# Changing an antibody's interface with a polyketide cyclase/dehydrase

The starting design is an antibody Fv modelled against a polyketide cyclase/dehydrase.

Target sequence: MSSLHEVRHVSVSIARAPAEVYAFASNPENLPRWATGLAGTIANVGGAWIADSPAGRVTVRFVERNTLGVLDHEIVLASGATIHTPMRVVPNGSGSEVTLTLFRLEGVSDERFSEDARWVEKDLNALKRLLER

Starting design: VH: QVQLVQSGAEVKKPGASVKVSCKASGYTYRMAAIHWVRQAPGQGLEWMGRILPYYPDEKYAPRLQDRVTMTRDTSTSTVYMELSSLRSEDTAVYYCARGTGGRPMDYWGQGTTVTVSS VL: DVVMTQSPLSLPVTLGQPASISCKSSQSLLRDLGNTLLHWFQQRPGQSPRRLIYKVSNRSSGVPDRFSGSGSGTDFTLKISRVEAEDVGVYYCMQSTQSPPTFGQGTRLEIK

The two are predicted to dock like this:
Amino acid sequence: MSSLHEVRHVSVSIARAPAEVYAFASNPENLPRWATGLAGTIANVGGAWIADSPAGRVTVRFVERNTLGVLDHEIVLASGATIHTPMRVVPNGSGSEVTLTLFRLEGVSDERFSEDARWVEKDLNALKRLLER
Amino acid sequence: QVQLVQSGAEVKKPGASVKVSCKASGYTYRMAAIHWVRQAPGQGLEWMGRILPYYPDEKYAPRLQDRVTMTRDTSTSTVYMELSSLRSEDTAVYYCARGTGGRPMDYWGQGTTVTVSS
Amino acid sequence: DVVMTQSPLSLPVTLGQPASISCKSSQSLLRDLGNTLLHWFQQRPGQSPRRLIYKVSNRSSGVPDRFSGSGSGTDFTLKISRVEAEDVGVYYCMQSTQSPPTFGQGTRLEIK
């Protein structure tokens, strides 16, 4: 049995078609280009996506590519703990809206949760800048 | 700006334990790891382990794993390193250090001197 | 554990002259991820260490361009093109390609 967690949806509007945004963001090799705090590098090793992260080597599991705009991924730490990151691309007029759902971890202060949201906003803005070039 | 502030100097007897704190402040990524590195007088740097401040994930140097424990207090953004069964060779300055994105130890605490004497 | 060996251990240098520090690993630091996690740190007298170079050749923010790193496999080098008085201190290489991360024994740079 688990309780509900406080949630914050962080989003960015990108002046590019959803298919273009999805193609870029769904490619694991692009992760270090916009989520640089998480991954310094990423590579496929034996069918698994492995990244050098602040926590050391981690496995990143990406949802199967789809036509629904779903970009969910999981970060599997050395301990076996997992971090789930729900992420979506939806149409916004002639462009796109990209949303990441951020859950407040148990014990996290209000200040820390706000800082986490600002970090996600920074990453989503980096994605926007890369795609709108 | 990121700052790592450590607890003050400690003097201990052989066989005791010591617990050193490291409080992080400033804007940082929640998966950033905190490493512990020690330096005996006149000696080089030795990695002791690392802890994630917000996830239950710790890794210790094999030489120390039976004696070191790292814990966290997420509400105060503080991590702790506890070393038990102290010996005179554990006399050192103990540093915490933080990094991001596979770039270890770009920010260091001021160090905590631990002296173990009989 | 990967053993990191630095040479020289003591490096007296005349102001304005170049300096070079060697770091050799007991095992190749080449990884299947295509990255070599070899880093350089500087410890000035009485101070905490400071990261100079990460991933062989990338300067950390605020590090002067007279510092450069190079190397591959087991052989790595930190170079200072023109030594200044502020460069006095001990320099450490560190590998984090393999667990546990390990440091070299340090190179003391002094002005002669």

Antibody residues carry H: (heavy) or L: (light), while target residues have no prefix. Numbering runs sequentially along each chain. Every structure here, and every gain, loss or neutral effect, is a computational estimate rather than a measurement.

CDR-H1 lies against the target helix bearing R112, D116 and W119 and reaches the nonpolar L38, I75 and I83. CDR-H2 covers L77 and hydrogen-bonds to the A78–S79 loop, while CDR-L1 meets the strands around V45 and R57. Each new design is made from, and compared with, the best so far, called the parent.

## H:M31L

Q: What happens when leucine replaces this CDR-H1 methionine?

A: Computed binding goes up. Methionine rests against L38, I75 and I83, whereas leucine gives up that packing and its backbone hydrogen-bonds to the backbone of A55. The shorter side chain may let the loop settle differently. This design becomes the parent.

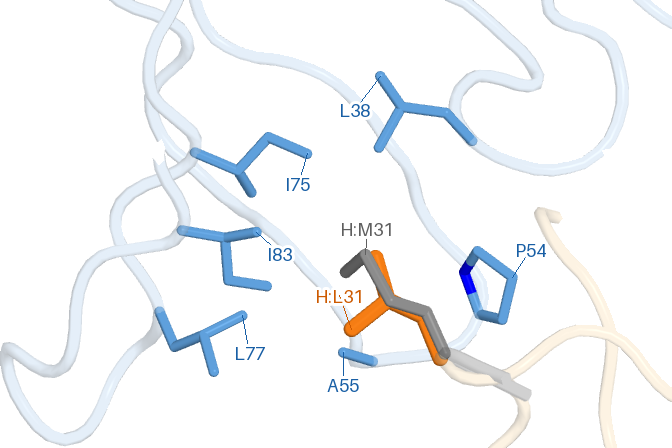
H:M31L, with the old side chain gray, the new one orange, and target residues including L38, A55 and I83 blue. Throughout, dashed lines are the polar contacts of just the one model drawn; a bond that most other predictions lack is treated as absent in the text.

## H:L31F

Q: How does phenylalanine fare at the same position?

A: It is expected to reduce affinity. The ring recovers methionine's contacts, and H:Y27 gains contacts with E115 and D116, but the A55 hydrogen bond disappears. Across all three residues, that backbone pairing seems to matter more than filling the nonpolar patch. Leucine stays.

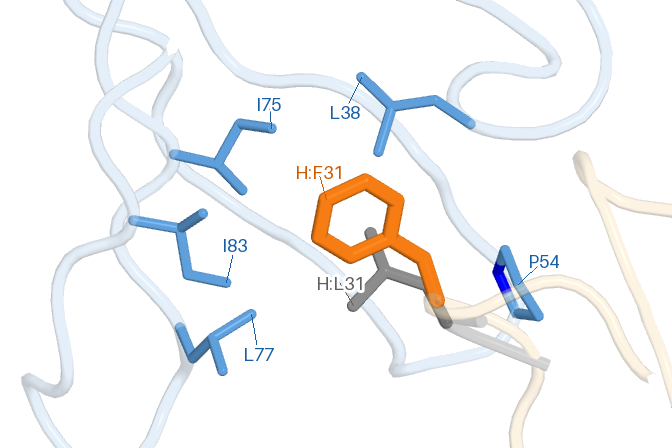
H:L31F beside target L38, I75 and I83.

## H:L31F, H:D57I and H:G101N

Q: What if that phenylalanine comes with isoleucine in CDR-H2 and asparagine in CDR-H3?

A: Computed binding goes down sharply, and no reliable pose emerges. In the parent, H:D57 hydrogen-bonds to A78 and S79, which an isoleucine side chain cannot do, and H:G101 only grazes D52, S53 and P54. The loss cannot be assigned to one change, and none is kept.

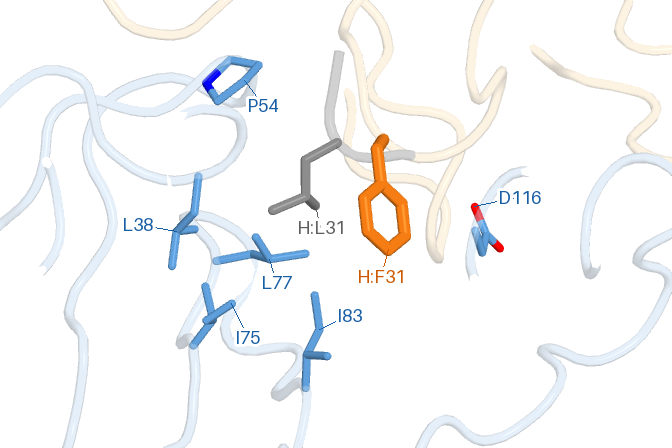
H:L31F laid onto the parent's pose, near target L38, I75 and I83.

## H:L52A

Q: What does trimming this CDR-H2 leucine to alanine do?

A: It is expected to reduce affinity greatly, so the parent stands. Leucine lies against A55 and L77, and the alanine design cannot be placed with confidence. A methyl group is probably too small to span that nonpolar surface.

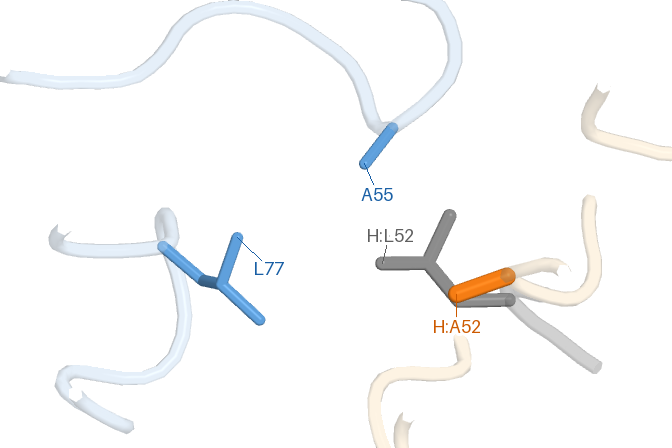
H:L52A with target A55 and L77.

## H:Y29K, H:Y54G and H:D57N

Q: How do lysine in CDR-H1 and glycine and asparagine in CDR-H2 act together?

A: Computed binding goes far down, leaving the pose uncertain. The parent sets H:Y29 against G37, L38, P54 and W119, H:Y54 against R112, and H:D57 against L77 and S79. Losing two rings and a carboxylate may remove too much support, though their separate effects are unknown. All three changes are dropped.

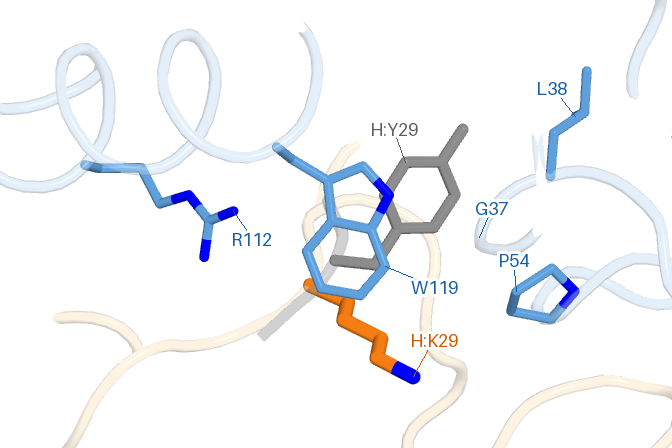
H:Y29K overlaid on the parent's pose, among target G37, L38, P54 and W119.

## L:L37T

Q: What follows from a polar threonine at this CDR-L1 position?

A: Computed binding stays about level. Both residues merely brush D52, and a new salt bridge between L:K55 and D52 brings no evident net gain. The parent is retained.

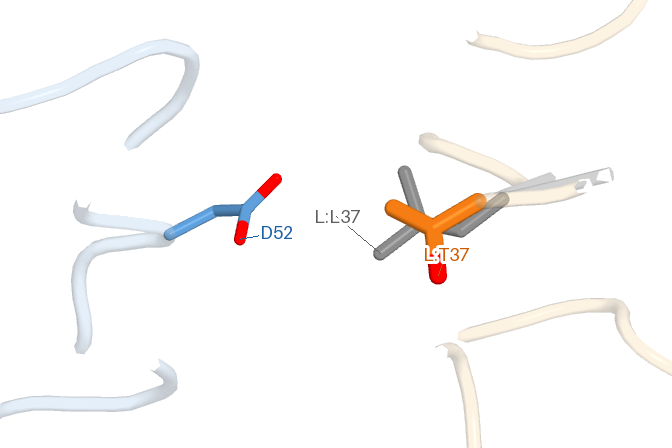
L:L37T next to target D52.

## H:Y29N

Q: What if asparagine replaces this CDR-H1 tyrosine?

A: The change is expected to enhance affinity. Asparagine loses the contact with L38 but still touches G37, P54 and W119, and it adds a hydrogen bond to the G37 backbone. Pairing an amide with that polar backbone plausibly outweighs the lost ring. This design is the new parent.

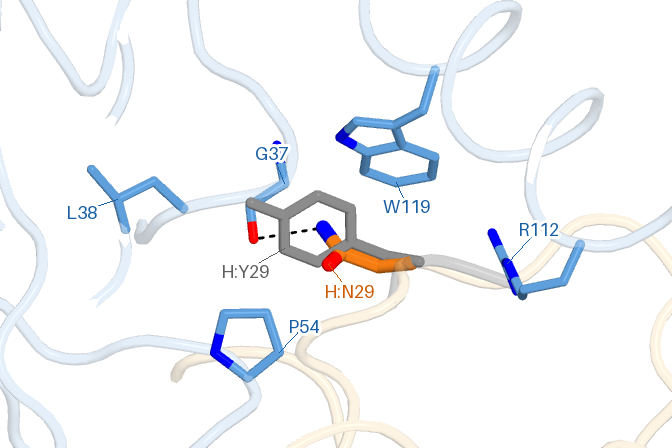
H:Y29N among target G37, L38, P54 and W119.

## H:Y55N

Q: How does the same exchange play out in CDR-H2?

A: Here computed binding goes down steeply, and the model finds no dependable placement. Tyrosine nestles against L77, I83 and L105, a hydrophobic cluster that a short, polar amide probably covers poorly. Tyrosine is kept.

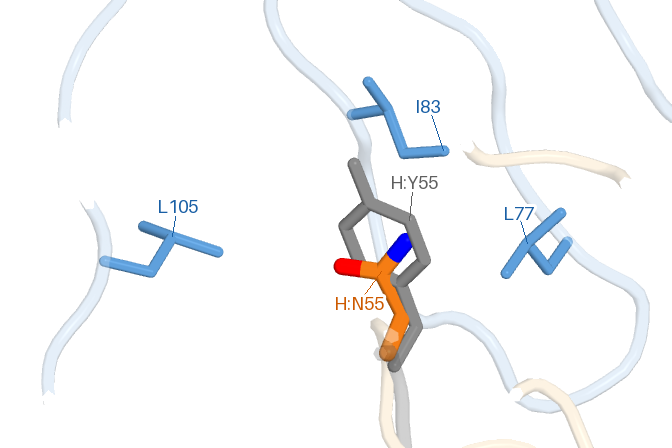
H:Y55N facing target L77, I83 and L105.

## H:P56G

Q: What happens when glycine replaces the neighbouring CDR-H2 proline?

A: Computed binding goes down. Proline touches A81 and hydrogen-bonds through its backbone to S79, while glycine holds no lasting contact. H:D57 also loses its A78 hydrogen bond and its packing against S79, suggesting that proline's rigidity organizes the loop. New helix contacts from H:Y27 and H:Y54 do not compensate, and proline stays.

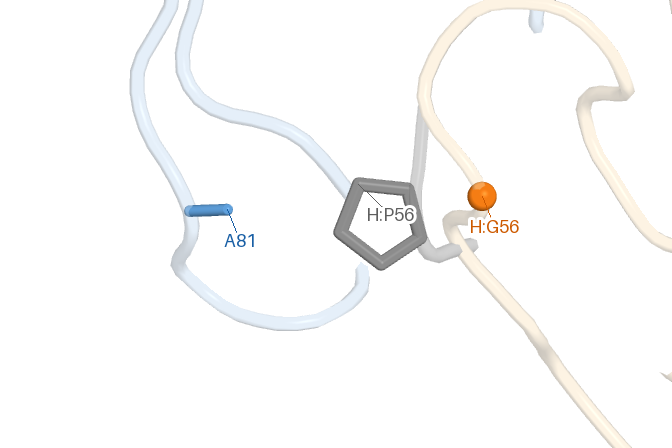
H:P56G beside target A81.

## H:R50V

Q: What is the effect of valine in place of this CDR-H2 arginine?

A: It is expected to reduce affinity substantially. Arginine only skims A55 and A78 in the parent, so its direct contacts do not explain the loss. Valine packs against P54 and A55, and CDR-H1 gains contacts with T85, L38 and P54. However, H:N29 loses its G37 hydrogen bond, and H:L31 lets go of P54 and A55. That rearrangement may be the cost, and the change is discarded.

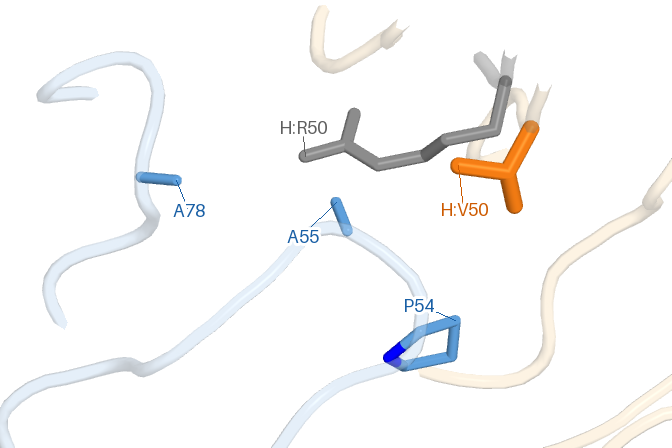
H:R50V with target P54, A55 and A78.

## L:L37V

Q: How does the smaller valine compare with this CDR-L1 leucine?

A: Predicted affinity is essentially unchanged, and leucine remains. Like leucine and threonine, valine scarcely reaches D52, so this position appears to contribute little.

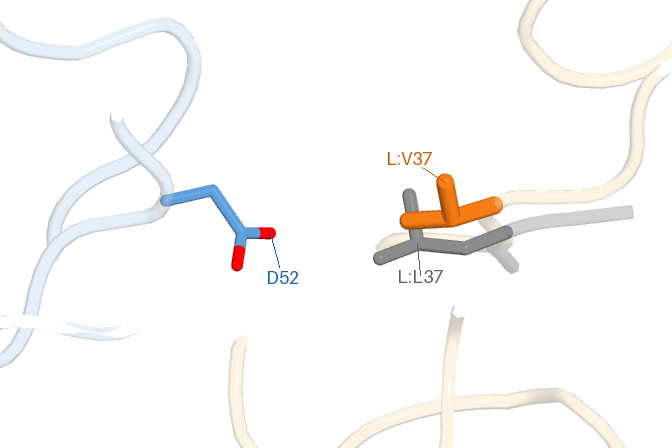
L:L37V near target D52.

## H:Y27R, H:T28S and L:R31N

Q: What do arginine and serine in CDR-H1 do alongside asparagine in CDR-L1?

A: Together they are expected to enhance affinity. H:Y27 leans on W119, whereas H:R27 lies against the oppositely charged E115. H:S28 preserves threonine's backbone hydrogen bond to R112. L:N31 makes no persistent contact, but it removes a positive charge from beside R57. Better charge matching is a plausible reason, although no change is tested alone. All three are carried forward.

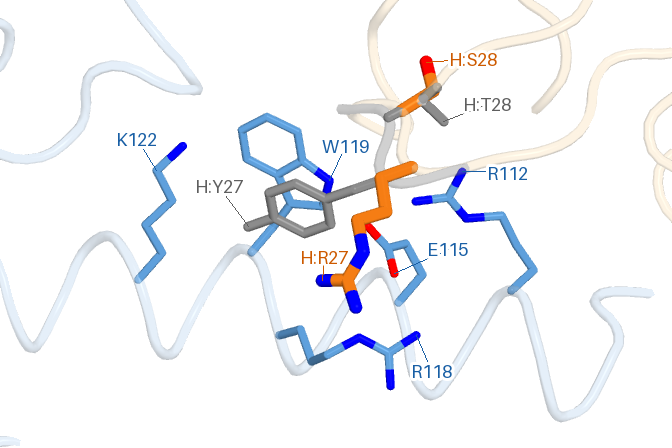
H:Y27R and H:T28S with target residues including R112, E115 and W119.

## L:D32G

Q: What if this CDR-L1 aspartate becomes glycine?

A: Computed binding goes down. Aspartate touches V45 and forms a salt bridge with R57, while glycine makes only glancing contact with R57. H:A33 also loses its backbone bond to P54. New hydrogen bonds from L:N31 and L:N35 to D52 apparently cannot offset these losses, so aspartate stays.

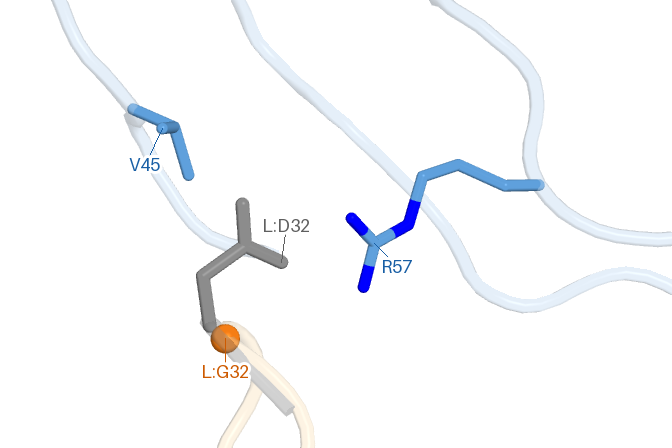
L:D32G beside target V45 and R57.

## H:D57L

Q: How does leucine fare in place of the CDR-H2 aspartate?

A: Computed binding goes down by a wide margin, with no trustworthy pose. Aspartate rests on L77 and S79 and hydrogen-bonds to the S79 side chain and the backbones of A78 and S79. Leucine has a similar branched shape but no polar side-chain atoms, which points to those bonds as the missing support. The change is not kept.

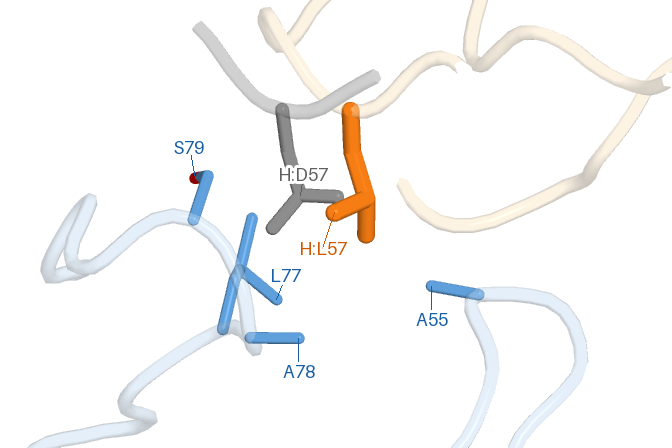
H:D57L with target L77, A78 and S79.

## The resulting design and what the target favors

The best design carries H:Y27R, H:T28S, H:Y29N, H:M31L and L:R31N. Its computed binding is far above that of the start, and its interface is predicted with confidence.

Final design: VH: QVQLVQSGAEVKKPGASVKVSCKASGRSNRLAAIHWVRQAPGQGLEWMGRILPYYPDEKYAPRLQDRVTMTRDTSTSTVYMELSSLRSEDTAVYYCARGTGGRPMDYWGQGTTVTVSS VL: DVVMTQSPLSLPVTLGQPASISCKSSQSLLNDLGNTLLHWFQQRPGQSPRRLIYKVSNRSSGVPDRFSGSGSGTDFTLKISRVEAEDVGVYYCMQSTQSPPTFGQGTRLEIK

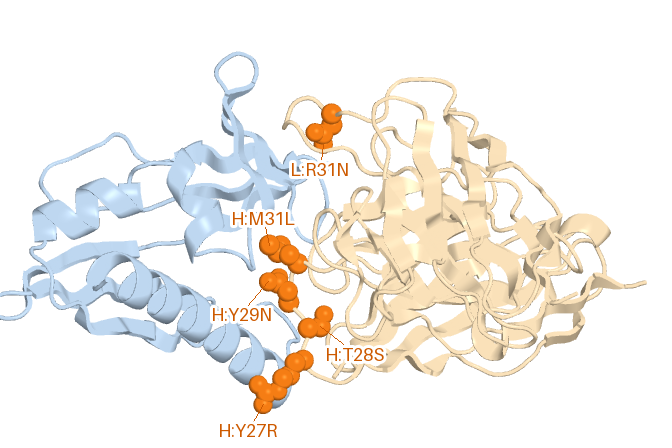
The whole final complex, with the target pale blue, the binder pale orange and side chains that differ from the start as orange spheres.

The predictions favor an intact CDR-H2: large hydrophobic side chains at H:L52 and H:Y55 over the surface around L77, a rigid H:P56, and the hydrogen-bonding H:D57 at the A78–S79 loop. They also prefer arginine to valine at H:R50, despite its sparse contacts.

In CDR-H1, they favor moderately sized residues that pair with the target's backbone, H:N29 with G37 and H:L31 with A55. Complementary charge also appears useful. L:D32 faces R57, and H:R30 and H:R27 face D116 and E115, although neither arginine is tested alone.

The modelled results argue against shrinking the hydrophobic CDR-H2 residues, putting glycine at H:P56 or L:D32, making H:D57 nonpolar, or adding nonpolar packing at the expense of hydrogen bonds to the target's backbone.